Editing a nanobody against an actinomycete response regulator

The target was a two-component system response regulator from Actinomycetes.

Target sequence: MIRVQVVDDHALVREGIALILGARPDLDVVGQYASGPELLTSSVDADVVLLDLYLPGMDGLEVLRRLGPASPRVLMLTTVGRPREIREALSAGAAGFVLKDSSGDELAAAVRAAHQGVTALSPAVASALGAGGSLTPRERDVLELLGDGLSNKDIAVRLRLAERTVKVHVGNVLAKLGVTSRTQAALVARDR

Starting nanobody, numbered sequentially along the chain: EVQLQASGGGFVQPGGSLRLSCAASGSTSSIYAMGWFRQAPGKEREFVSAIFFDPEGKSYYADSVKGRFTISRDNSKNTVYLQMNSLRAEDTATYYCAPGLPRWGLRRSYYWGQGTQVTVSS

A model of the two together, with the target as the first chain:
Amino acid sequence: MIRVQVVDDHALVREGIALILGARPDLDVVGQYASGPELLTSSVDADVVLLDLYLPGMDGLEVLRRLGPASPRVLMLTTVGRPREIREALSAGAAGFVLKDSSGDELAAAVRAAHQGVTALSPAVASALGAGGSLTPRERDVLELLGDGLSNKDIAVRLRLAERTVKVHVGNVLAKLGVTSRTQAALVARDR
Amino acid sequence: EVQLQASGGGFVQPGGSLRLSCAASGSTSSIYAMGWFRQAPGKEREFVSAIFFDPEGKSYYADSVKGRFTISRDNSKNTVYLQMNSLRAEDTATYYCAPGLPRWGLRRSYYWGQGTQVTVSS
């Protein structure tokens, strides 16, 4: 019923997604492609395209821009949900943004949502977008110093806080950004 | 409707060269790219190369042909060429061309056609 194309330069990822989605009676994977140029010169119609953000040669944002905002609906697929990349893809007309390590149920739900015209964001991606606007001023200070590579002890010295207070701020920043490690938070800080 | 005609195939020895042509006719004003695909007997159709028509347009190649094949176009015509050098037995296939077209709610219909046969053998 819903015709799906999958674009990823890694054959196992591409084949795994096709197997997972193809197990649902309402989803039909009608094409698998290793690159943007291959997709863009294909003659196969689809309702939804799952598009890897990181493709060699022609990257996923360029493919998205060439497909345009109307049809097919484009779900971006990535390993990391960086807020800058998410915002760029949505501004270019992406119907949603999901992580490659999403469950089969999450991927299928995102495909169905995109087909219905609803913006499809995995929970981790949605949290990353929302958290960036809700940080307190002190939490922003902490995030900036995480991006500079400082330890909790060094942050405590810099901001004139107790180390335990910094630990609480770091925890709140991780939660609000929807990430699980300070390395991921540091990457978010650098992409702002 | 867009119609594509691939030509220029033939017999060649390993290490030889061939040049394929793909001419587009019909409603060609919306074509923004042309691609080459190939299919050997018993194998899936695979991507070979594509060229994009925008002013910054780039050429793209499958890893298996990079450095040996060159795609080009005649800007005064809707014709694209594939120069194939250093041909190997593994390049033996039927070669097809396909257009990049907008997908704006229109059902794209494209007939791959007969393609053009390339045979590389000693």

Every structure and outcome below came from comparing computer predictions, and none was measured.

Mutant 1. The edits A50V + P99F enlarged two residues of the starting binder, the first incumbent. A50 in CDR2 had grazed target P37 and T41, and P99 in CDR3 had grazed target L40 and T41. The predicted affinity of the mutant trailed far behind that of the incumbent, and the edits were discarded. No reliable binding geometry emerged. There may have been too little room near target T41 for one or both larger side chains.

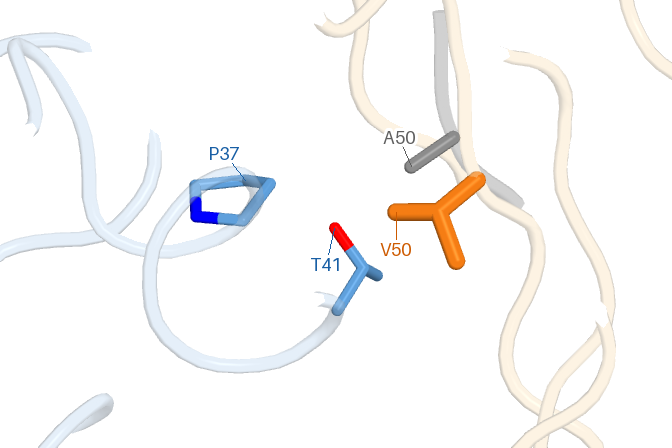
Binder edit A50V beside target P37 and T41, with the old side chain in gray, the new one in orange and target residues in blue. Each close-up shows one of several predicted models, with close polar atoms joined by dashes; the text goes by what most predictions agree on, which may be fewer bonds.

Mutant 2. D54T + R108Y removed two charges from the binder. D54 in CDR2 had formed a salt bridge with target R66, while R108 in CDR3 had hydrogen-bonded to the backbone of target S42 and, through its own backbone, to target D45. With these edits, the complex was predicted to form far less readily, so the incumbent stood. The mutant could not be placed with confidence. Neutral threonine cannot form a salt bridge, a plausible cost, although the tyrosine may have contributed.

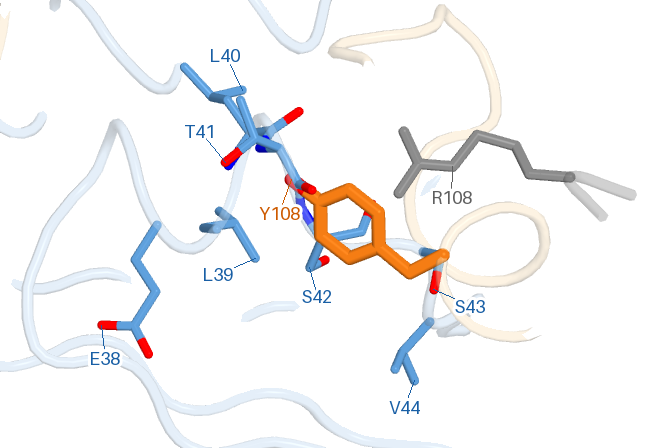
R108Y, overlaid on the incumbent's pose, with target residues E38 through V44.

Mutant 3. D54W + R103S replaced the binder's partner for target R66 along with a CDR3 arginine. R103 had hydrogen-bonded to target Q5, S42 and the L39 backbone, and had rested against target L67 and P72. The computed effect on binding was strongly unfavorable, and neither edit was kept. The new contacts were uncertain. Serine probably could not reach the arginine's polar and nonpolar partners, but the simultaneous loss of the aspartate prevented assigning blame.

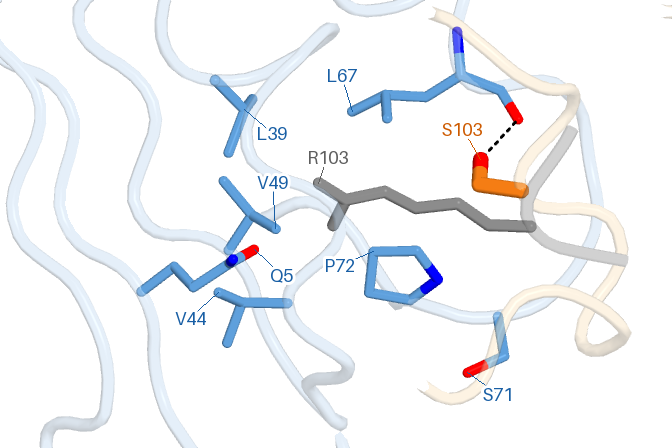
R103S among target residues including Q5, L39, L67 and P72.

Mutant 4. L106V + Y110A shortened two side chains in the binder's CDR3. L106 had brushed target D45, and Y110 had lain against target S43. The predicted affinity exceeded that of the incumbent, and this mutant took its place. V106 had no persistent contact, whereas A110 stayed against target S43 and gained a backbone-to-backbone hydrogen bond with it. Removing the ring may have let the main chains approach, though neither edit was tested alone.

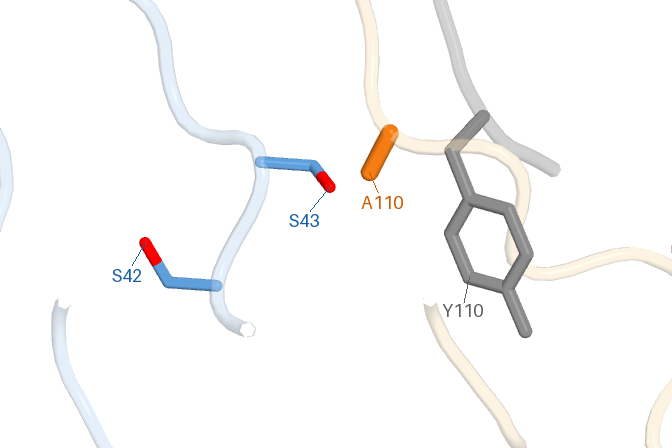
Y110A beside target S42 and S43.

Mutant 5. F52E + R107K altered the binder's CDR2 and CDR3. F52 had nestled against target P37, L40, M58 and R66, while R107 had leaned on target D45, near the like charge of target R3. The edited binder was expected to form its complex much less readily and was set aside. It had no dependable pose. A charged glutamate probably suited the largely hydrophobic patch much less well than phenylalanine, with the lysine a possible further cost.

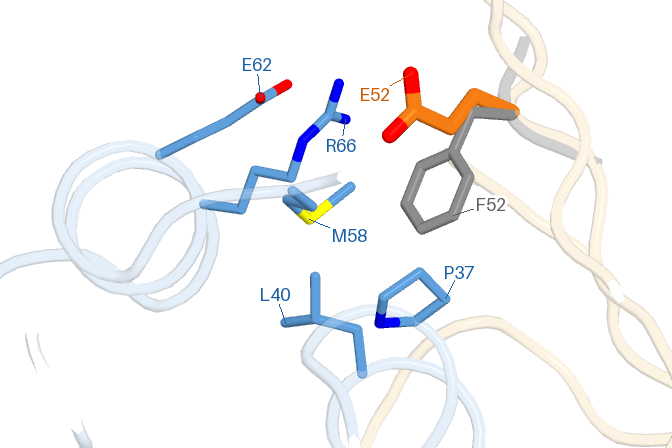
F52E, overlaid on the incumbent's pose, with target P37, L40, M58, E62 and R66.

Mutant 6. Y32S + F52Y removed a ring from the binder's CDR1 and added a hydroxyl in CDR2. Y32 had skimmed target L40 and R66, part of the patch that F52 covered. The predicted effect on binding was severely unfavorable, and the incumbent remained. The mutant's position on the target was unresolved. Burying a hydroxyl without a partner could explain the loss, as could removing support that Y32 gave to neighboring loops.

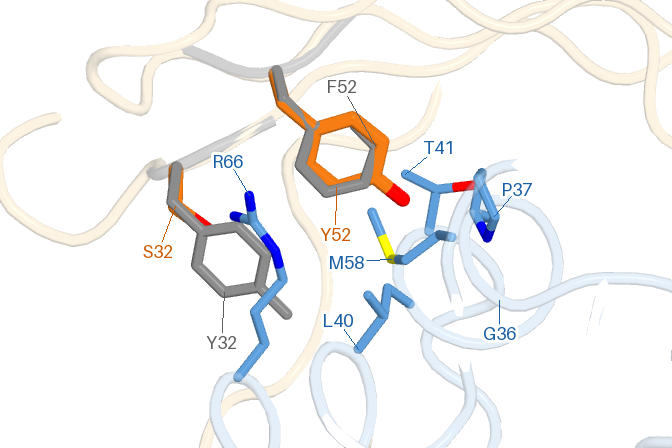
Y32S + F52Y, overlaid on the incumbent's pose, with target residues including P37, L40, M58 and R66.

Mutant 7. R107K + S109I changed two residues in the binder's CDR3. R107 had rested on target D45 near target R3, and S109 had lightly touched target S43 and D45. The modelled affinity fell below that of the incumbent, and the edits were dropped. K107 only grazed target D45, and I109 made no consistent contact. Lysine preserved the charge but may have packed less well than arginine, or the branched isoleucine may have disturbed the loop.

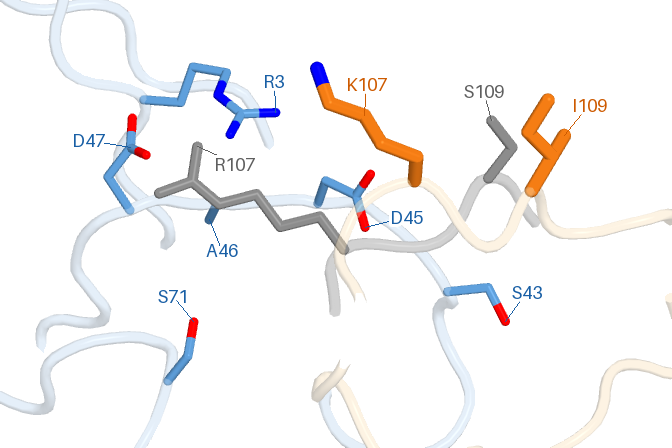
R107K + S109I with target residues including R3, S43 and D45.

Mutant 8. A98Q + P99N put two amides at the start of the binder's CDR3. A98 had brushed target T41 and S43, and in the incumbent the backbone of P99 had hydrogen-bonded to target S43. The complex was predicted to form less readily, so the incumbent was retained. Both new residues merely skimmed target T41 and S43; the hydrogen bond disappeared, and binder R103 lost its packing against target P72. This distant change suggested that the loop had shifted, perhaps for lack of proline's rigidity.

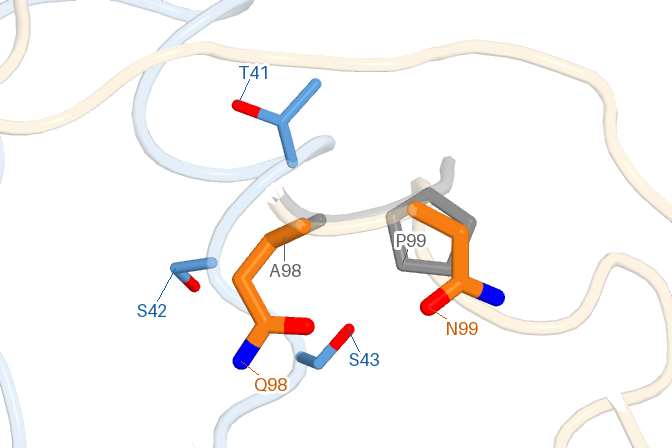
A98Q + P99N beside target T41, S42 and S43.

Mutant 9. R108K + S109R added a positive charge to the binder's CDR3. The backbone of R108 had hydrogen-bonded to target D45, and S109 had made glancing contact with target S43 and D45. The computed effect on binding was favorable, and the mutant became the incumbent, with L106V + Y110A still in place. Neither new residue held a lasting contact with the target, so the contacts did not explain the gain.

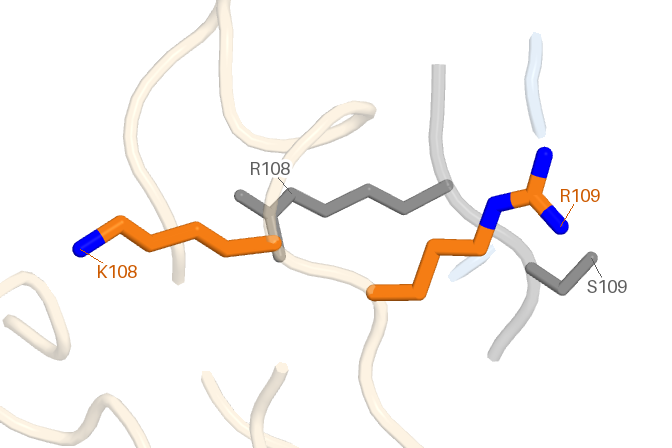
R108K + S109R, with the earlier binder overlaid on the mutant's pose and no target residue close enough to draw.

Mutant 10. A98Q + P99T placed polar side chains at the base of the binder's CDR3. In the new incumbent, A98 had only grazed target T41, and P99 target L40 and T41. The predicted affinity lagged far behind that of the incumbent, and the pair was rejected. Q98 pressed against target S42 and S43, T99 brushed target T41, and binder A110 gained packing against target S43. A change in loop shape may have outweighed these added contacts, although the glutamine, shared with mutant 8, was as much a suspect as the missing proline.

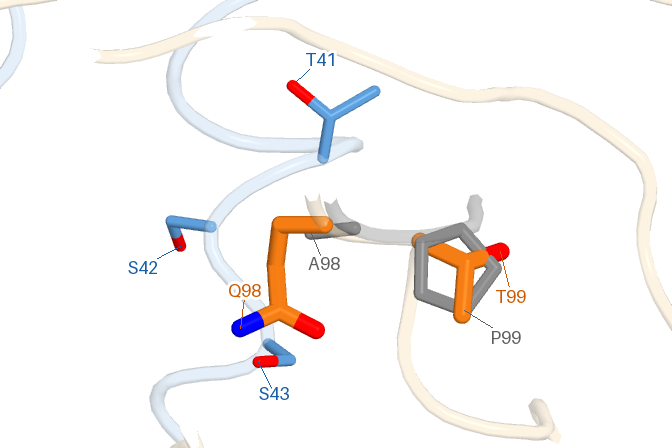
A98Q + P99T beside target T41, S42 and S43.

Mutant 11. G35K + G100Y gave large side chains to two binder glycines. G35 in CDR1 had lain just within reach of target T41, and G100 in CDR3 of target L40 and T41. The complex was expected to form far less readily, and the incumbent stood. No trustworthy arrangement of the two proteins was found. Glycine permits close approach and unusual backbone angles, and either property may have been needed here.

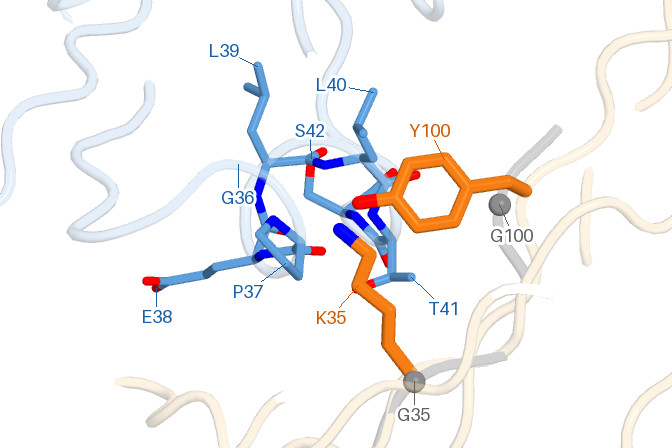
G35K + G100Y, overlaid on the incumbent's pose, with target residues G36 through S42.

Mutant 12. Y32L + L101I introduced branched hydrophobic residues into the binder's CDR1 and CDR3. Y32 had lightly touched target L40 and R66, and L101 had grazed target L40. The modelled effect on binding was strongly unfavorable, and the edits were discarded. The pose was too uncertain to interpret. Such faint original contacts did not explain so large a loss; these residues may instead have helped shape the loops.

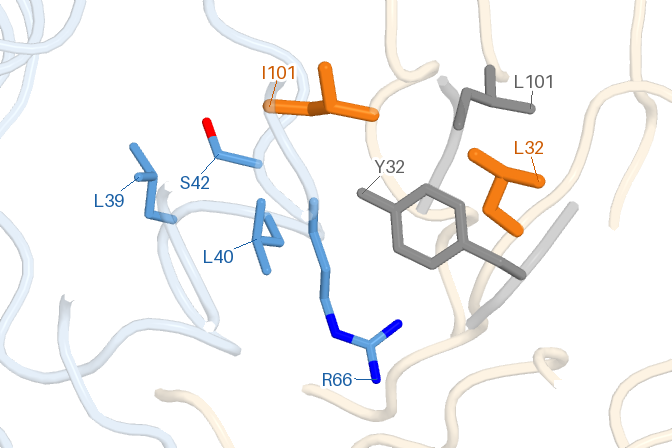
Y32L + L101I with target L39, L40, S42 and R66.

Mutant 13. P99S + V106G changed two separate parts of the binder's CDR3. P99 had skimmed target L40 and T41, and V106 had brushed target D45. The predicted affinity fell far short of the incumbent's, so neither edit was carried forward. The mutant had no well-defined placement. Both edits allowed more backbone freedom, which may have made the loop harder to hold in its binding shape.

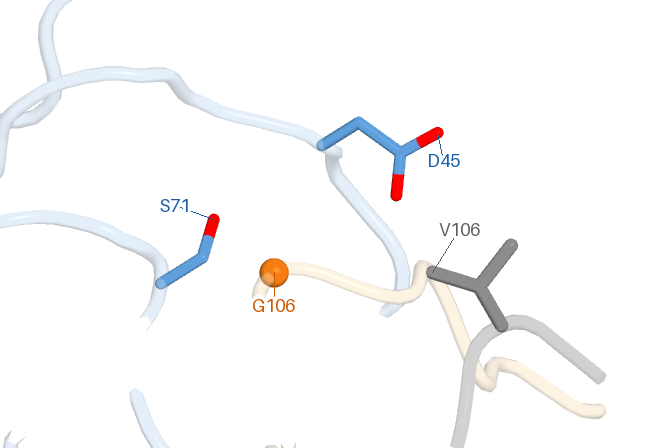
V106G, overlaid on the incumbent's pose, with target D45 and S71.

Mutant 14. F52Y + D54K added a hydroxyl and reversed a charge in the binder's CDR2. F52 had covered target P37, L40, M58 and R66, and D54 had paired with that same arginine. The complex was predicted to form much less readily, and the incumbent remained. No contacts could be assigned reliably. Lysine would be expected to repel target R66, and tyrosine, as in mutant 6, may have been too polar for the patch.

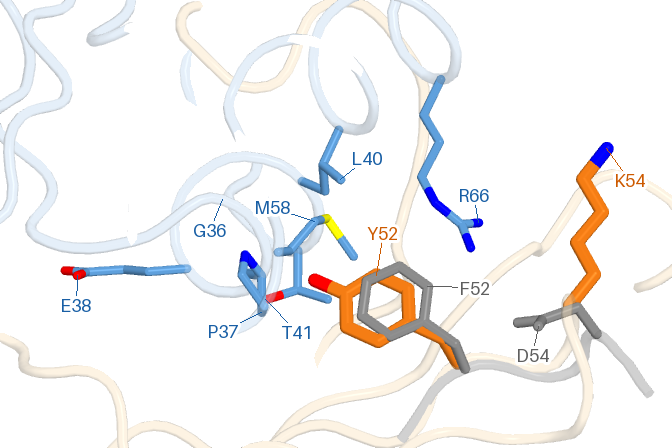
F52Y + D54K, overlaid on the incumbent's pose, with target residues including P37, L40, M58 and R66.

Mutant 15. M34V + G105R shortened a side chain in the binder's CDR1 and added an arginine to CDR3. M34 had grazed target T41, and G105 had made no persistent contact. The predicted effect on binding was favorable, and the mutant became the incumbent. V34 still only grazed target T41, and R105 found no regular partner. These contacts left the improvement unexplained, though an indirect effect on loop shape was possible.

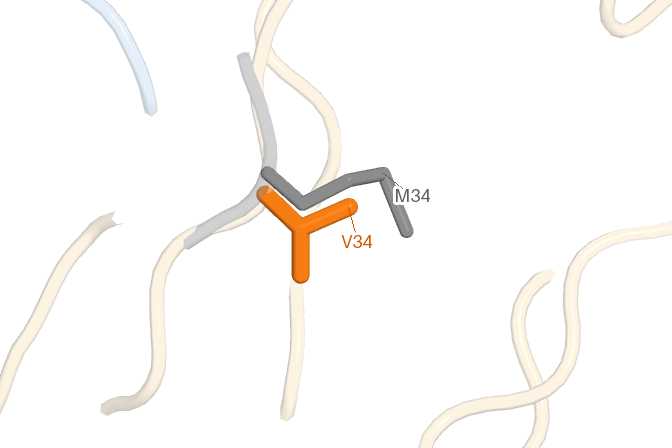
M34V, with no target residue close enough to draw.

Mutant 16. G35N + R103V altered the binder's CDR1 and CDR3. G35 had brushed target T41, while R103 had hydrogen-bonded to the backbones of target L39 and V44 and lain against target L67, S71 and P72. The computed affinity trailed the incumbent's by a wide margin, and the edits were rejected. No convincing pose emerged. Valine, like serine in mutant 3, probably lacked the reach of arginine, and its side chain cannot donate hydrogen bonds. Asparagine may also have crowded the glycine site.

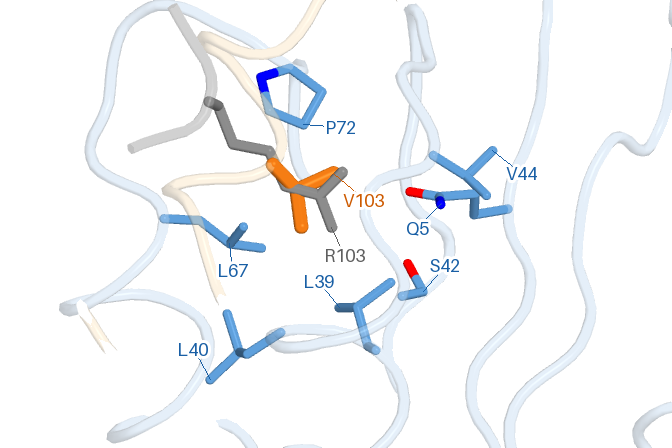
R103V, overlaid on the incumbent's pose, with target residues including L39, V44, L67 and P72.

The best design overall was mutant 15, which carried M34V + G105R + L106V + R108K + S109R + Y110A. Its predicted binding was far better than that of the starting nanobody, and its interface was modelled with moderate confidence.

Final sequence: EVQLQASGGGFVQPGGSLRLSCAASGSTSSIYAVGWFRQAPGKEREFVSAIFFDPEGKSYYADSVKGRFTISRDNSKNTVYLQMNSLRAEDTATYYCAPGLPRWRVRKRAYWGQGTQVTVSS

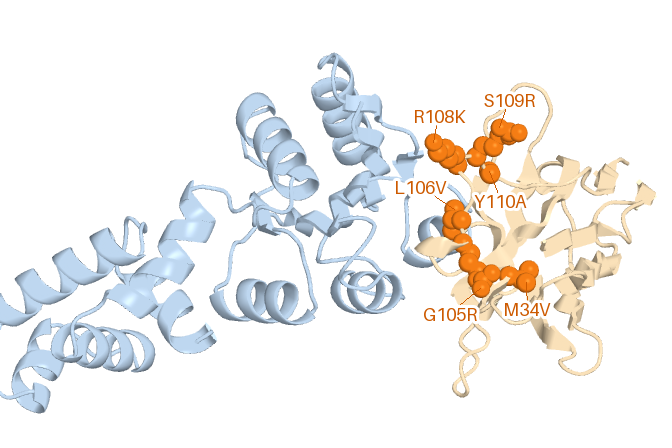
The whole final complex, with the target in pale blue, the binder in pale orange and side chains that differ from the start as orange spheres.

The predictions favored a binder that kept three anchors: a nonpolar aromatic F52 against target P37, L40, M58 and R66; an acidic D54 opposite target R66; and a long, hydrogen-bonding R103 that reached the backbones of target L39 and V44 while lying along target L67, S71 and P72. Three aromatic residues in the binder's framework, never edited, extended this surface: F37 met target E38 and T41, F47 met target P37 and E38, and Y60 met target P37, G57 and M58. In the final CDR3, P99 hydrogen-bonded through its backbone to target S43, and the compact V106 rested on target S43, V44 and D45.

Because every edit came in a pair, preferences at single positions remained inferences. The favored binder had a small residue at 110, valine at 34, arginine retained at 107, and basic residues at 105, 108 and 109, these last three without a clear role in contact. The predictions argued against adding polarity at binder position 52, removing the acid at 54, shortening R103, or replacing Y32, P99 or L101. They also favored keeping binder G35, A50, A98 and G100 small where they approached target T41.